Shaping a minibinder against an LpdD-like domain

Our starting design is an 81-residue minibinder that lays one of its strands alongside a strand of its target, the LpdD-like chaperone-like domain-containing protein from Anaerotruncus. Everything here, structures and binding outcomes alike, is computed and has not been tested by experiment.

The target sequence: MCEQFFQVEKQGIVLSARVIPMGEDLCVAVWGGDRPHIGCAAVGVPRESLCGGGGKSATISTLNLTGHKDDAVANLVADRLASARGRPAAVVCGVHIDGITREQIACVCELAKALAEQILQGMAELHH

The starting binder: GEEKEYIIEAYDPKEDEEYTLILTESYVNSLSPDITVTKQKSDNLSISVTKPETEEEKYLEVEITNKYDGKEEKKKLIINV

Co-folded model of the target and the binder:
């Protein structure tokens, strides 16, 4: 079976992901923009609420190699996947857009959230 | 279940397989307007879904892309939601 591939686009900005299941855990590569690279790695590890509420959360460990915009995407994706699935998720990310504007940064964040949701939906469909 | 589902069927001519993508009503309602979501189903088959921002009837624009013999072929369809 081929690796899972997901892609989201808005206003000419494209974020792509490849997902490799490692048992029930996820290994995810995320890239986008003009120059794909590795700028950040983040690992989300699920944890239970200390107050006994029904909320799901994850502890995120982040390794930055280059830009800070990569860590925002990596952290968003790792946090959402680990929190929702109750399993570790490792995310390696490189997103670079030359001369990125504030509006484009907001778009990238919106796309990162959408990408995480698509991965969740896609992995739920394969869990049979 | 009780939730409405939208079914997209696609054929992968290289693998000679049919592929079914099921979108629930909840999933469609959660889509951000004008974000195109592409799902890669095989090395040769992808399905792109966009819910355009509209003031009137809601619909999905769907594009099925097949890569075959070095060519890209696209099929477009509309799903009313």
């Amino acid at each position: 079976m081929c690796e899972q591939f997901f892609q989201v686009e808005k206003q000419g900005i494209v974020l792509s992901a490849r997902v490799i299941p490692m048992g029930e855990d996820l290994c995810v590569a995320v890239w986008g923009g003009d120059r794909p690279h590795i700028g950040c790695a983040a690992v989300g590890v699920p944890r239970e609420s200390l107050c006994g509420g029904g909320g799901k959360s994850a502890t995120i460990s982040t390794l930055n190699l280059t830009g800070h915009k990569d860590d925002a995407v990596a952290n968003l994706v790792a946090d959402r996947l680990a929190s929702a699935r109750g399993r570790p998720a490792a995310v390696v990310c490189g997103v670079h857009i030359d001369g990125i504007t504030r509006e484009q940064i907001a778009c990238v964040c919106e796309l990162a959230k959408a990408l995480a949701e698509q991965i969740l939906q896609g992995m739920a469909e394969l869990h049979h | 279940g009780e939730e409405k589902e939208y079914i997209i069927e696609a054929y992968d001519p290289k693998e000679d397989e049919e592929y079914t993508l099921i979108l629930t009503e909840s999933y469609v309602n959660s889509l951000s307007p004008d974000i195109t979501v592409t799902k890669q189903k095989s090395d040769n088959l992808s399905i792109s879904v966009t819910k355009p921002e509209t003031e009137e009837e809601k619909y999905l624009e769907v594009e099925i892309t097949n890569k075959y013999d070095g060519k890209e072929e696209k099929k477009k369809l509309i799903i009313n939601v």

In the binder's third strand, Thr36 and Thr38 pair through their backbones with target Glu9 and Gln7, while Val37 rests against target Gln118 and Gln40 against target Phe5. Just before that strand, the binder's loop residue Ile35 sits between the target's strand and a neighboring helix. Tyr27, in the binder's first helix, lies along that target helix. Substitutions always refer to the binder, and each trial builds on the current lead, the best design so far.

Trial 1 combines p.Leu21Tyr and p.Val37Leu. Leu21, in the second strand, has no lasting contact with the target, and Val37 touches target Gln118. Should the binder carry both, its predicted affinity holds about steady, so we keep the starting design. Tyr21 grazes target Gln118 and Glu125, and Leu37 adds target Val8. However, binder Ile35 loses Val8, and binder Tyr27 loses a hydrogen bond to Gln118. Gains and losses may cancel.

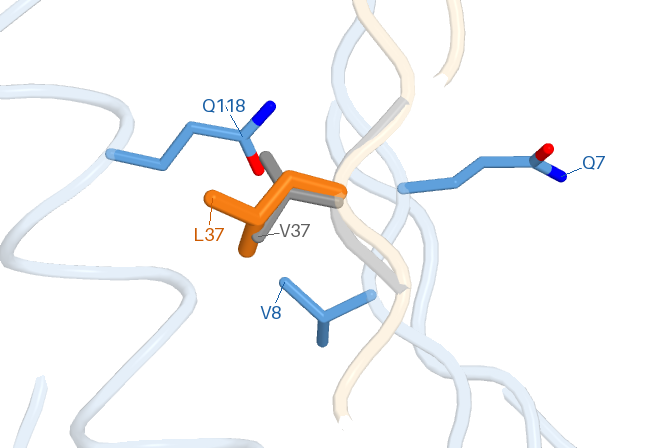
The p.Val37Leu site with target Gln7, Val8 and Gln118, showing the old side chain in gray, the new one in orange and target residues in blue. The close-ups each come from a single predicted structure, whose polar contacts are dashed; the text counts only contacts that most of the models share.

Trial 2 is p.Gln40Lys, at the residue that meets target Phe5. Carrying it, the binder probably binds much as before, and the lead is unchanged. Lysine also lies against Phe5, presumably because either side chain can offer the ring a stretch of methylene groups.

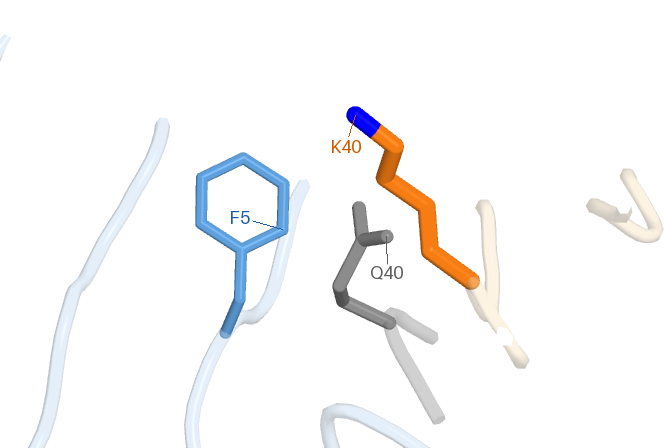
The p.Gln40Lys site beside target Phe5.

Trial 3 is p.Ile35Ala. The isoleucine fits among target Val8, Lys10, Glu110, Leu111 and Ala114. Adding this substitution should make binding far weaker, and we drop it. The variant cannot be placed reliably on the target. A lone methyl group probably leaves this largely nonpolar pocket unfilled.

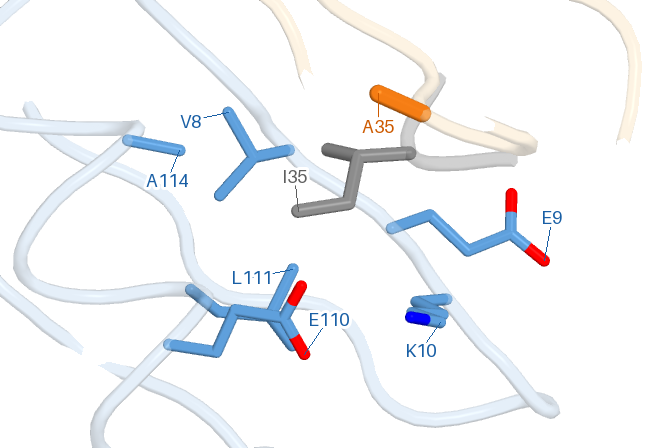
The p.Ile35Ala variant laid onto the earlier pose, with target Val8, Lys10, Glu110, Leu111 and Ala114.

Trial 4 pairs p.Tyr27Phe with p.Lys39Trp. Tyr27 touches target Gln118 and Gln121 and hydrogen bonds to the former, while Lys39, in the third strand, only brushes Gln118. Predicted affinity improves greatly, and this becomes the current lead. Phe27 spans target Glu117, Gln118 and Gln121, and Trp39 settles against Gln118. The backbone of binder Ile22 gains hydrogen bonds to target Gln121 and Glu125, and binder Val37 reaches target Val8, although Ile35 loses Val8 and Gln40 loses Phe5. Flat rings plausibly cover the carbon stems of these polar helix residues well, but we cannot divide the credit between the substitutions.

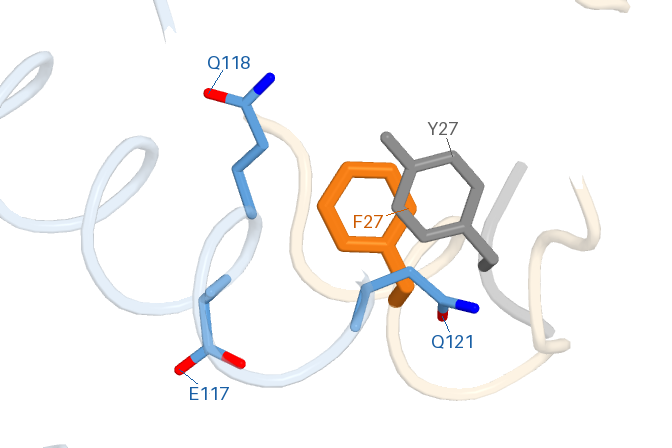
The p.Tyr27Phe site with target Glu117, Gln118 and Gln121.

Trial 5 brings p.Leu23Gln and p.Phe27Ile. Leu23, in the second strand, lightly touches target Gln121, and Phe27 covers the helix patch we just saw. The predicted effect on binding is strongly negative, so neither is kept. No dependable binding arrangement emerges. Losing the ring could be responsible, as could making position 23 polar.

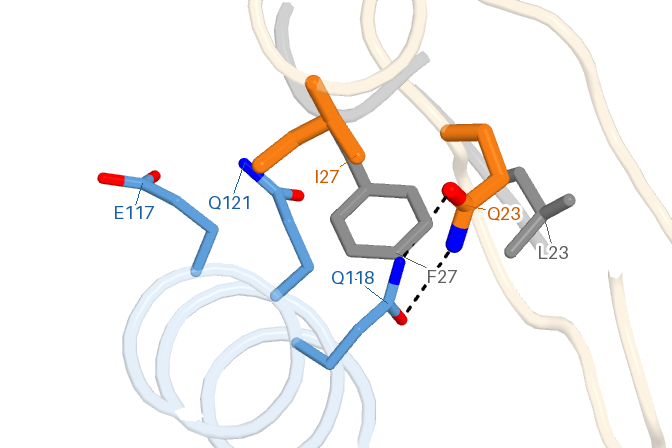
The p.Phe27Ile and p.Leu23Gln substitutions with target Glu117, Gln118 and Gln121.

Trial 6 makes p.Phe27Leu alone, again replacing the ring over target Glu117, Gln118 and Gln121. Set against the current lead, the variant ranks far lower for predicted binding and is discarded. Leucine retains only Gln121, and the backbone of binder Ile22 loses its bond to target Glu125. Being hydrophobic is apparently not enough here: the patch seems to need the breadth of a ring.

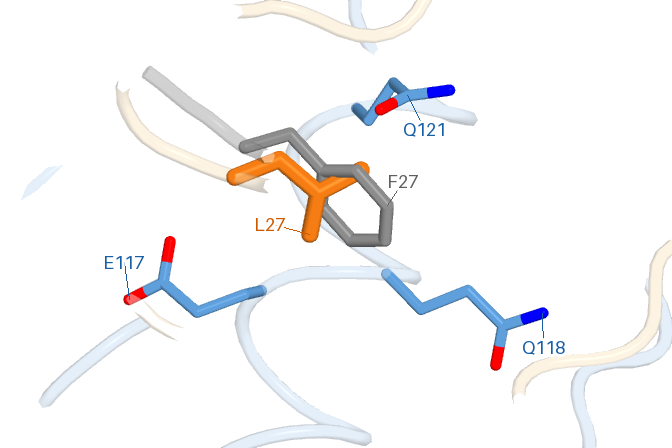
The p.Phe27Leu site with target Glu117, Gln118 and Gln121.

Trial 7 is p.Ile35Ser. In the current lead, Ile35 contacts target Lys10, Glu110, Leu111 and Ala114. With serine there, affinity is expected to fall sharply, so isoleucine stays. The variant's placement is uncertain. Serine is short, and its hydroxyl is probably a poor match for the pocket's carbon surfaces.

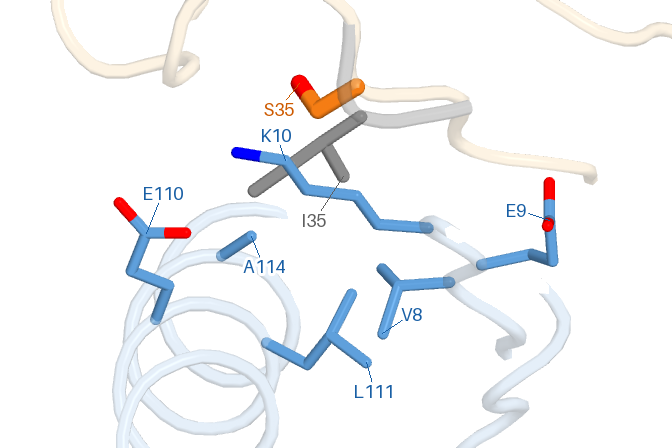
The p.Ile35Ser variant laid onto the earlier pose, with target Val8, Lys10, Glu110, Leu111 and Ala114.

Trial 8 revisits p.Ile35Ala, trimming the same pocket residue, now with Phe27 and Trp39 present. Carrying it, the binder is predicted to be far weaker than the current lead, which stands. Again there is no trustworthy placement, suggesting that those rings cannot compensate for an underfilled pocket.

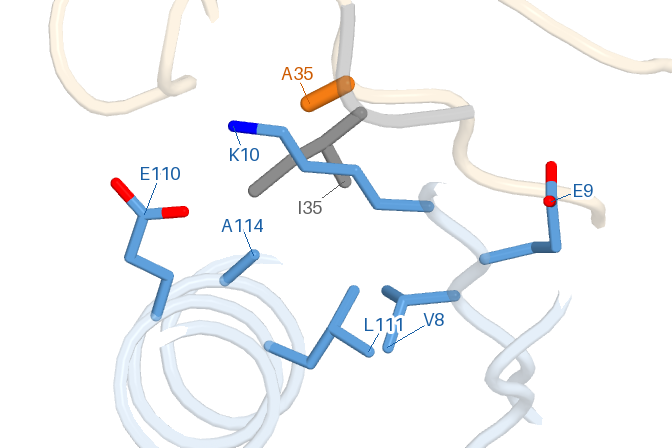
The p.Ile35Ala variant overlaid on the preceding lead's pose, with target Val8, Lys10, Glu110, Leu111 and Ala114.

Trial 9 joins p.Leu21Pro and p.Thr38Ala. Leu21 now skims target Glu125, while the backbone of Thr38 pairs with target Gln7 and bonds to Gln118. Adding these should weaken binding considerably, and we leave them behind. Pro21 still skims Glu125, and Ala38 keeps Gln7 but loses Gln118. Binder Lys41 gives up a salt bridge with Glu125, though binder Gln40 pairs with target Phe5. Proline lacks a backbone amide hydrogen, and alanine favors strands less than threonine does, so either could unsettle the binder's sheet.

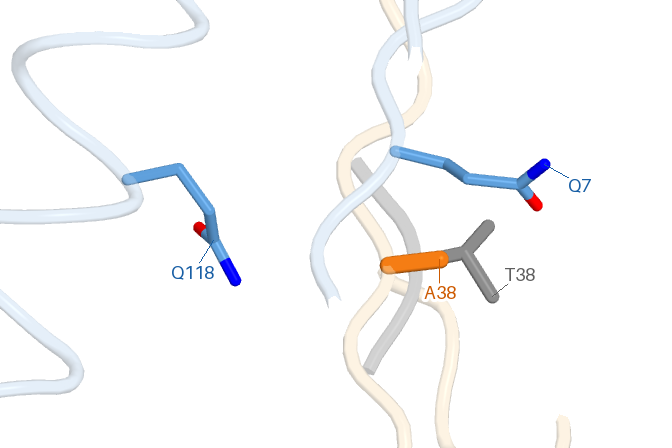
The p.Thr38Ala site with target Gln7 and Gln118.

Trial 10 combines p.Ile22Ser and p.Ile35Tyr. Ile22 bonds through its backbone to target Gln121 and Glu125, and Ile35 occupies the pocket by target Leu111. Predicted affinity worsens greatly, and the lead remains. The modeled complex is too uncertain to read contacts from. Tyrosine may be too bulky for the pocket, or serine may support the second strand less well.

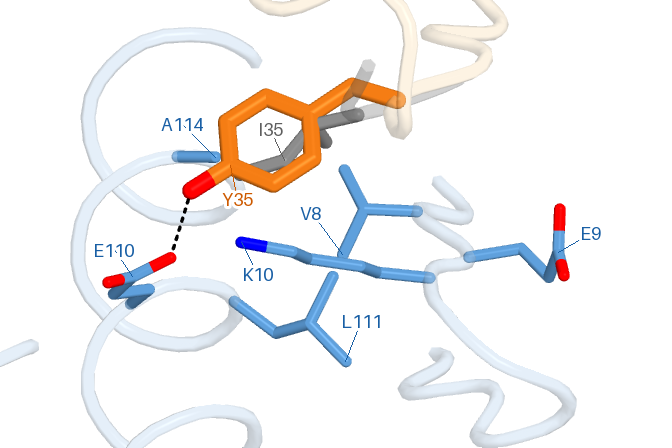
The p.Ile35Tyr site with target Val8, Lys10, Glu110, Leu111 and Ala114.

Trial 11 is p.Ile35Val, removing one carbon from the side chain that reaches target Lys10, Glu110, Leu111 and Ala114. The predicted effect on binding is roughly neutral, and we stay with isoleucine. Valine keeps all of these but Ala114. Nearby, binder Ser32 gains a hydrogen bond to Glu110, and the backbone of binder Pro33 gains one to Lys10. A branched, nonpolar side chain seems sufficient, perhaps helped by the loop adjusting around it.

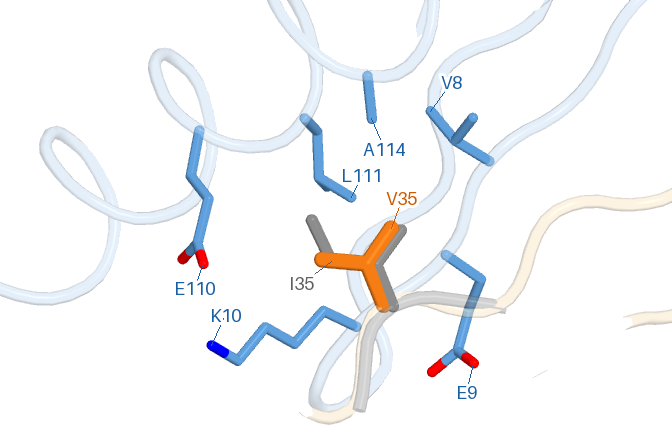
The p.Ile35Val site with target Val8, Lys10, Glu110, Leu111 and Ala114.

Trial 12 pairs p.Leu21Tyr with p.Phe27Tyr. Leu21 sits at the fringe by target Glu125, and Phe27 lies over the target helix. Compared with the current lead, this variant ranks lower for predicted binding and is not adopted. Tyr21 leans on target Gln121 and Glu125, and Tyr27 keeps the phenylalanine's partners. Binder Lys41 loses its salt bridge, while binder Gln40 pairs with target Phe5. The added hydroxyl at 27 may be costly to bury, but the contacts do not settle which substitution is responsible.

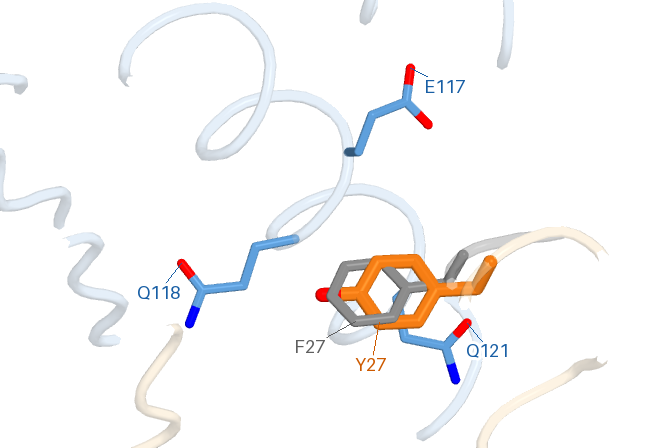
The p.Phe27Tyr site with target Glu117, Gln118 and Gln121.

Trial 13 introduces p.Thr24Asn and p.Thr38Gln. Thr24, in the second strand, bonds to target Gln121 through both backbone and side chain, and the backbone of Thr38 engages target Gln7 and Gln118. Should the binder carry both, its predicted affinity drops steeply, so the threonines stay. We get no credible placement. Threonine's branching favors an extended backbone, and removing it may loosen either contact strand.

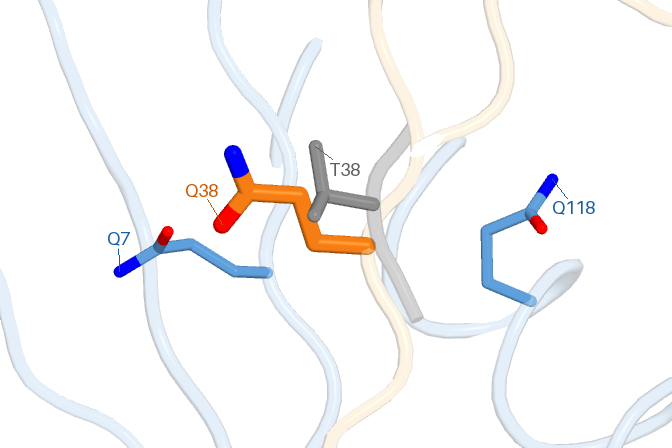
The p.Thr38Gln site with target Gln7 and Gln118.

Trial 14 makes p.Phe27Lys and p.Ile35Gln, replacing both the ring on the target helix and the residue in the pocket. Carrying these, the design is probably a far weaker binder, and we set it aside. Its position on the target is unresolved. Flexible polar side chains likely stand in poorly for shaped nonpolar ones, though we cannot apportion the loss.

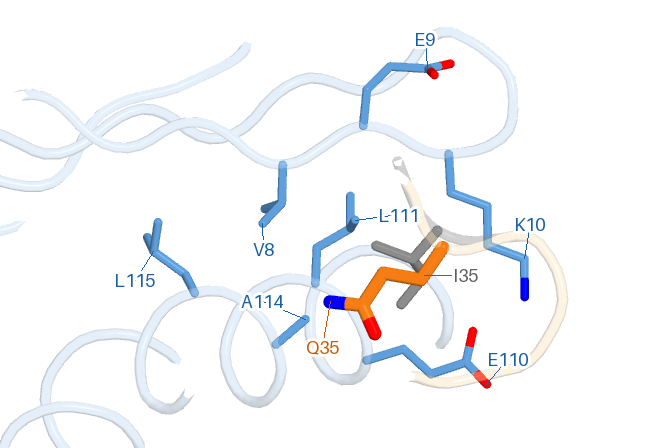
The p.Ile35Gln variant laid onto the earlier pose, with target Val8, Lys10, Glu110, Leu111, Ala114 and Leu115.

Trial 15 is p.Val37Leu by itself. Val37 lies between target Val8 and Gln118. Adding it should make binding tighter, and the variant becomes the current lead. Leucine keeps the same partners, while binder Ile35 regains Val8, binder Leu23 closes on target Gln121, and binder Ser32 meets target Glu110. The longer side chain may fill the gap between strand and helix more snugly. Trial 1 showed no predicted gain with this substitution, perhaps because of the accompanying Tyr21 or the different background.

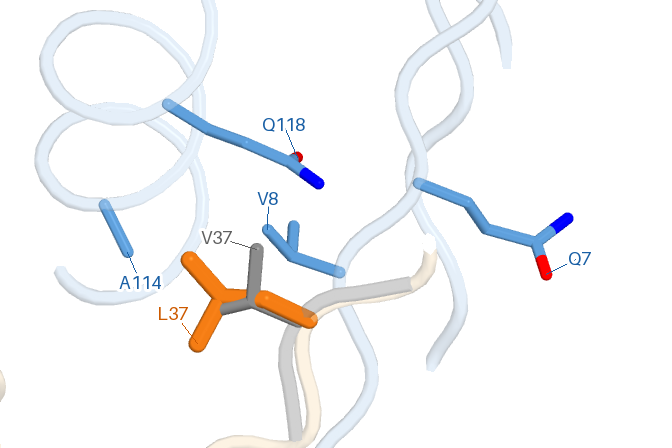
The p.Val37Leu site with target Gln7, Val8, Ala114 and Gln118.

Trial 16 combines p.Thr36His and p.Leu37Asn. Thr36 pairs its backbone with target Glu9, and Leu37 touches target Val8 and Gln118. Predicted affinity worsens markedly, and the lead is retained. The binder shifts, leaving neither new residue in sustained contact. Binder Ser32 leaves target Glu110, and binder Trp39 loses contact with target Gln121. Asparagine probably suits this nonpolar gap poorly, and histidine may also disturb the strand pairing.

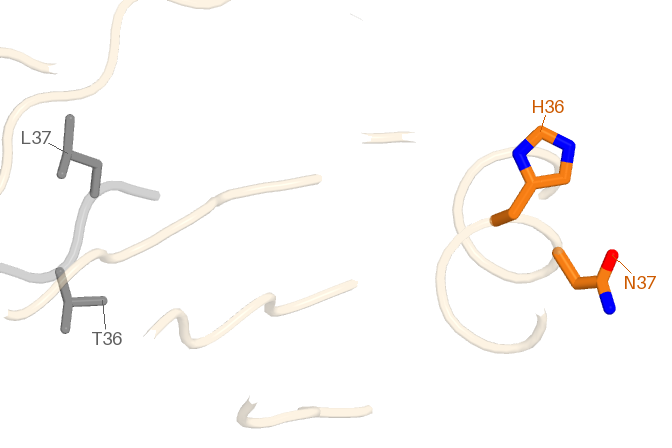
The p.Leu37Asn and p.Thr36His sites, with the old binder laid onto the new pose and no target residue close enough to draw.

Trial 17 brings p.Pro13Lys and p.Lys41Leu. Pro13 is in a loop with no regular target contact, and Lys41, in the third strand, forms the salt bridge with target Glu125. The predicted effect on binding is positive, and this becomes the current lead. Lys13 also makes no lasting contact, while Leu41 rests against target Ala124. Binder Glu17 and Tyr19 now meet target Leu126, and binder Glu18 pairs its backbone with target His127. Binder Ile22 loses its bond to Glu125, and Trp39 again parts from Gln121. Trading the salt bridge for a nonpolar contact may let the target's tail lie along the second strand, although an indirect contribution from Lys13 is possible.

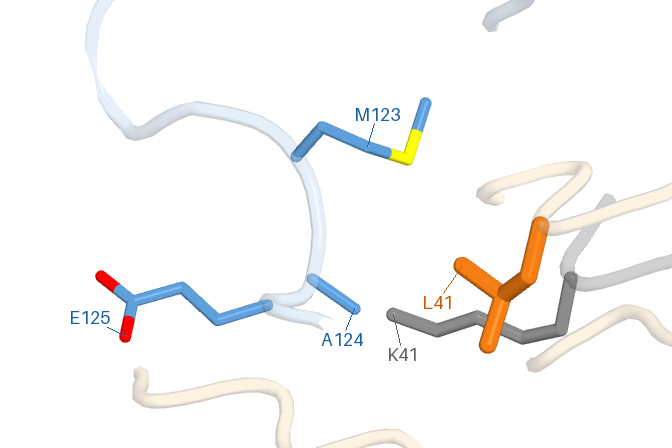
The p.Lys41Leu site with target Met123, Ala124 and Glu125.

That design is the best overall. It carries p.Pro13Lys, p.Tyr27Phe, p.Val37Leu, p.Lys39Trp and p.Lys41Leu, has a confidently modeled interface, and is predicted to bind far better than the start.

Its sequence: GEEKEYIIEAYDKKEDEEYTLILTESFVNSLSPDITLTWQLSDNLSISVTKPETEEEKYLEVEITNKYDGKEEKKKLIINV

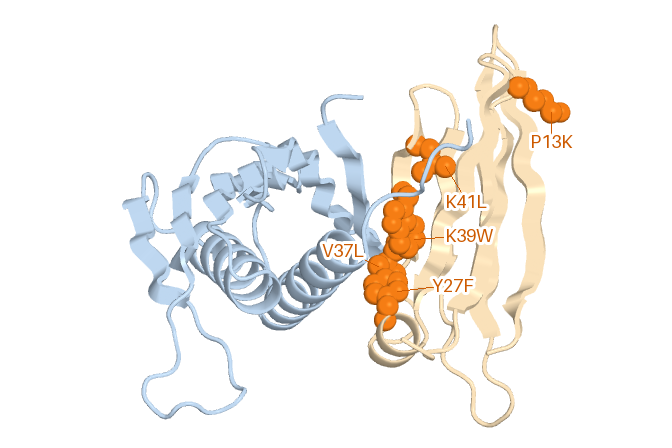
The final complex, with the target in pale blue, the binder in pale orange and side chains that differ from the start as orange spheres.

So what does this target want? The predictions favor a binder that pairs backbones in two places: binder positions 36, 38 and 40 with target Glu9, Gln7 and Phe5, and binder positions 18 and 20 with target His127 and Glu125. Binder Ile22 and Thr24 add hydrogen bonds to target Gln121.

Among the binder's side chains, they favor isoleucine or valine at 35, in the pocket by target Leu111, phenylalanine at 27, across target Glu117, Gln118 and Gln121, and leucine at 37, between target Val8 and Gln118. The best design also has tryptophan at 39, against target Phe6, Gln118 and Met123, and leucine at 41, against target Ala124, though neither was tested alone. Position 40 accepts glutamine or lysine.

The predictions argue most clearly against a tiny side chain at 35 and against losing the ring at 27. More tentatively, since the evidence comes from paired substitutions, they advise avoiding a bulky residue at 35, a polar one at 37, proline in the second strand, and replacement of the threonines at 24, 36 and 38.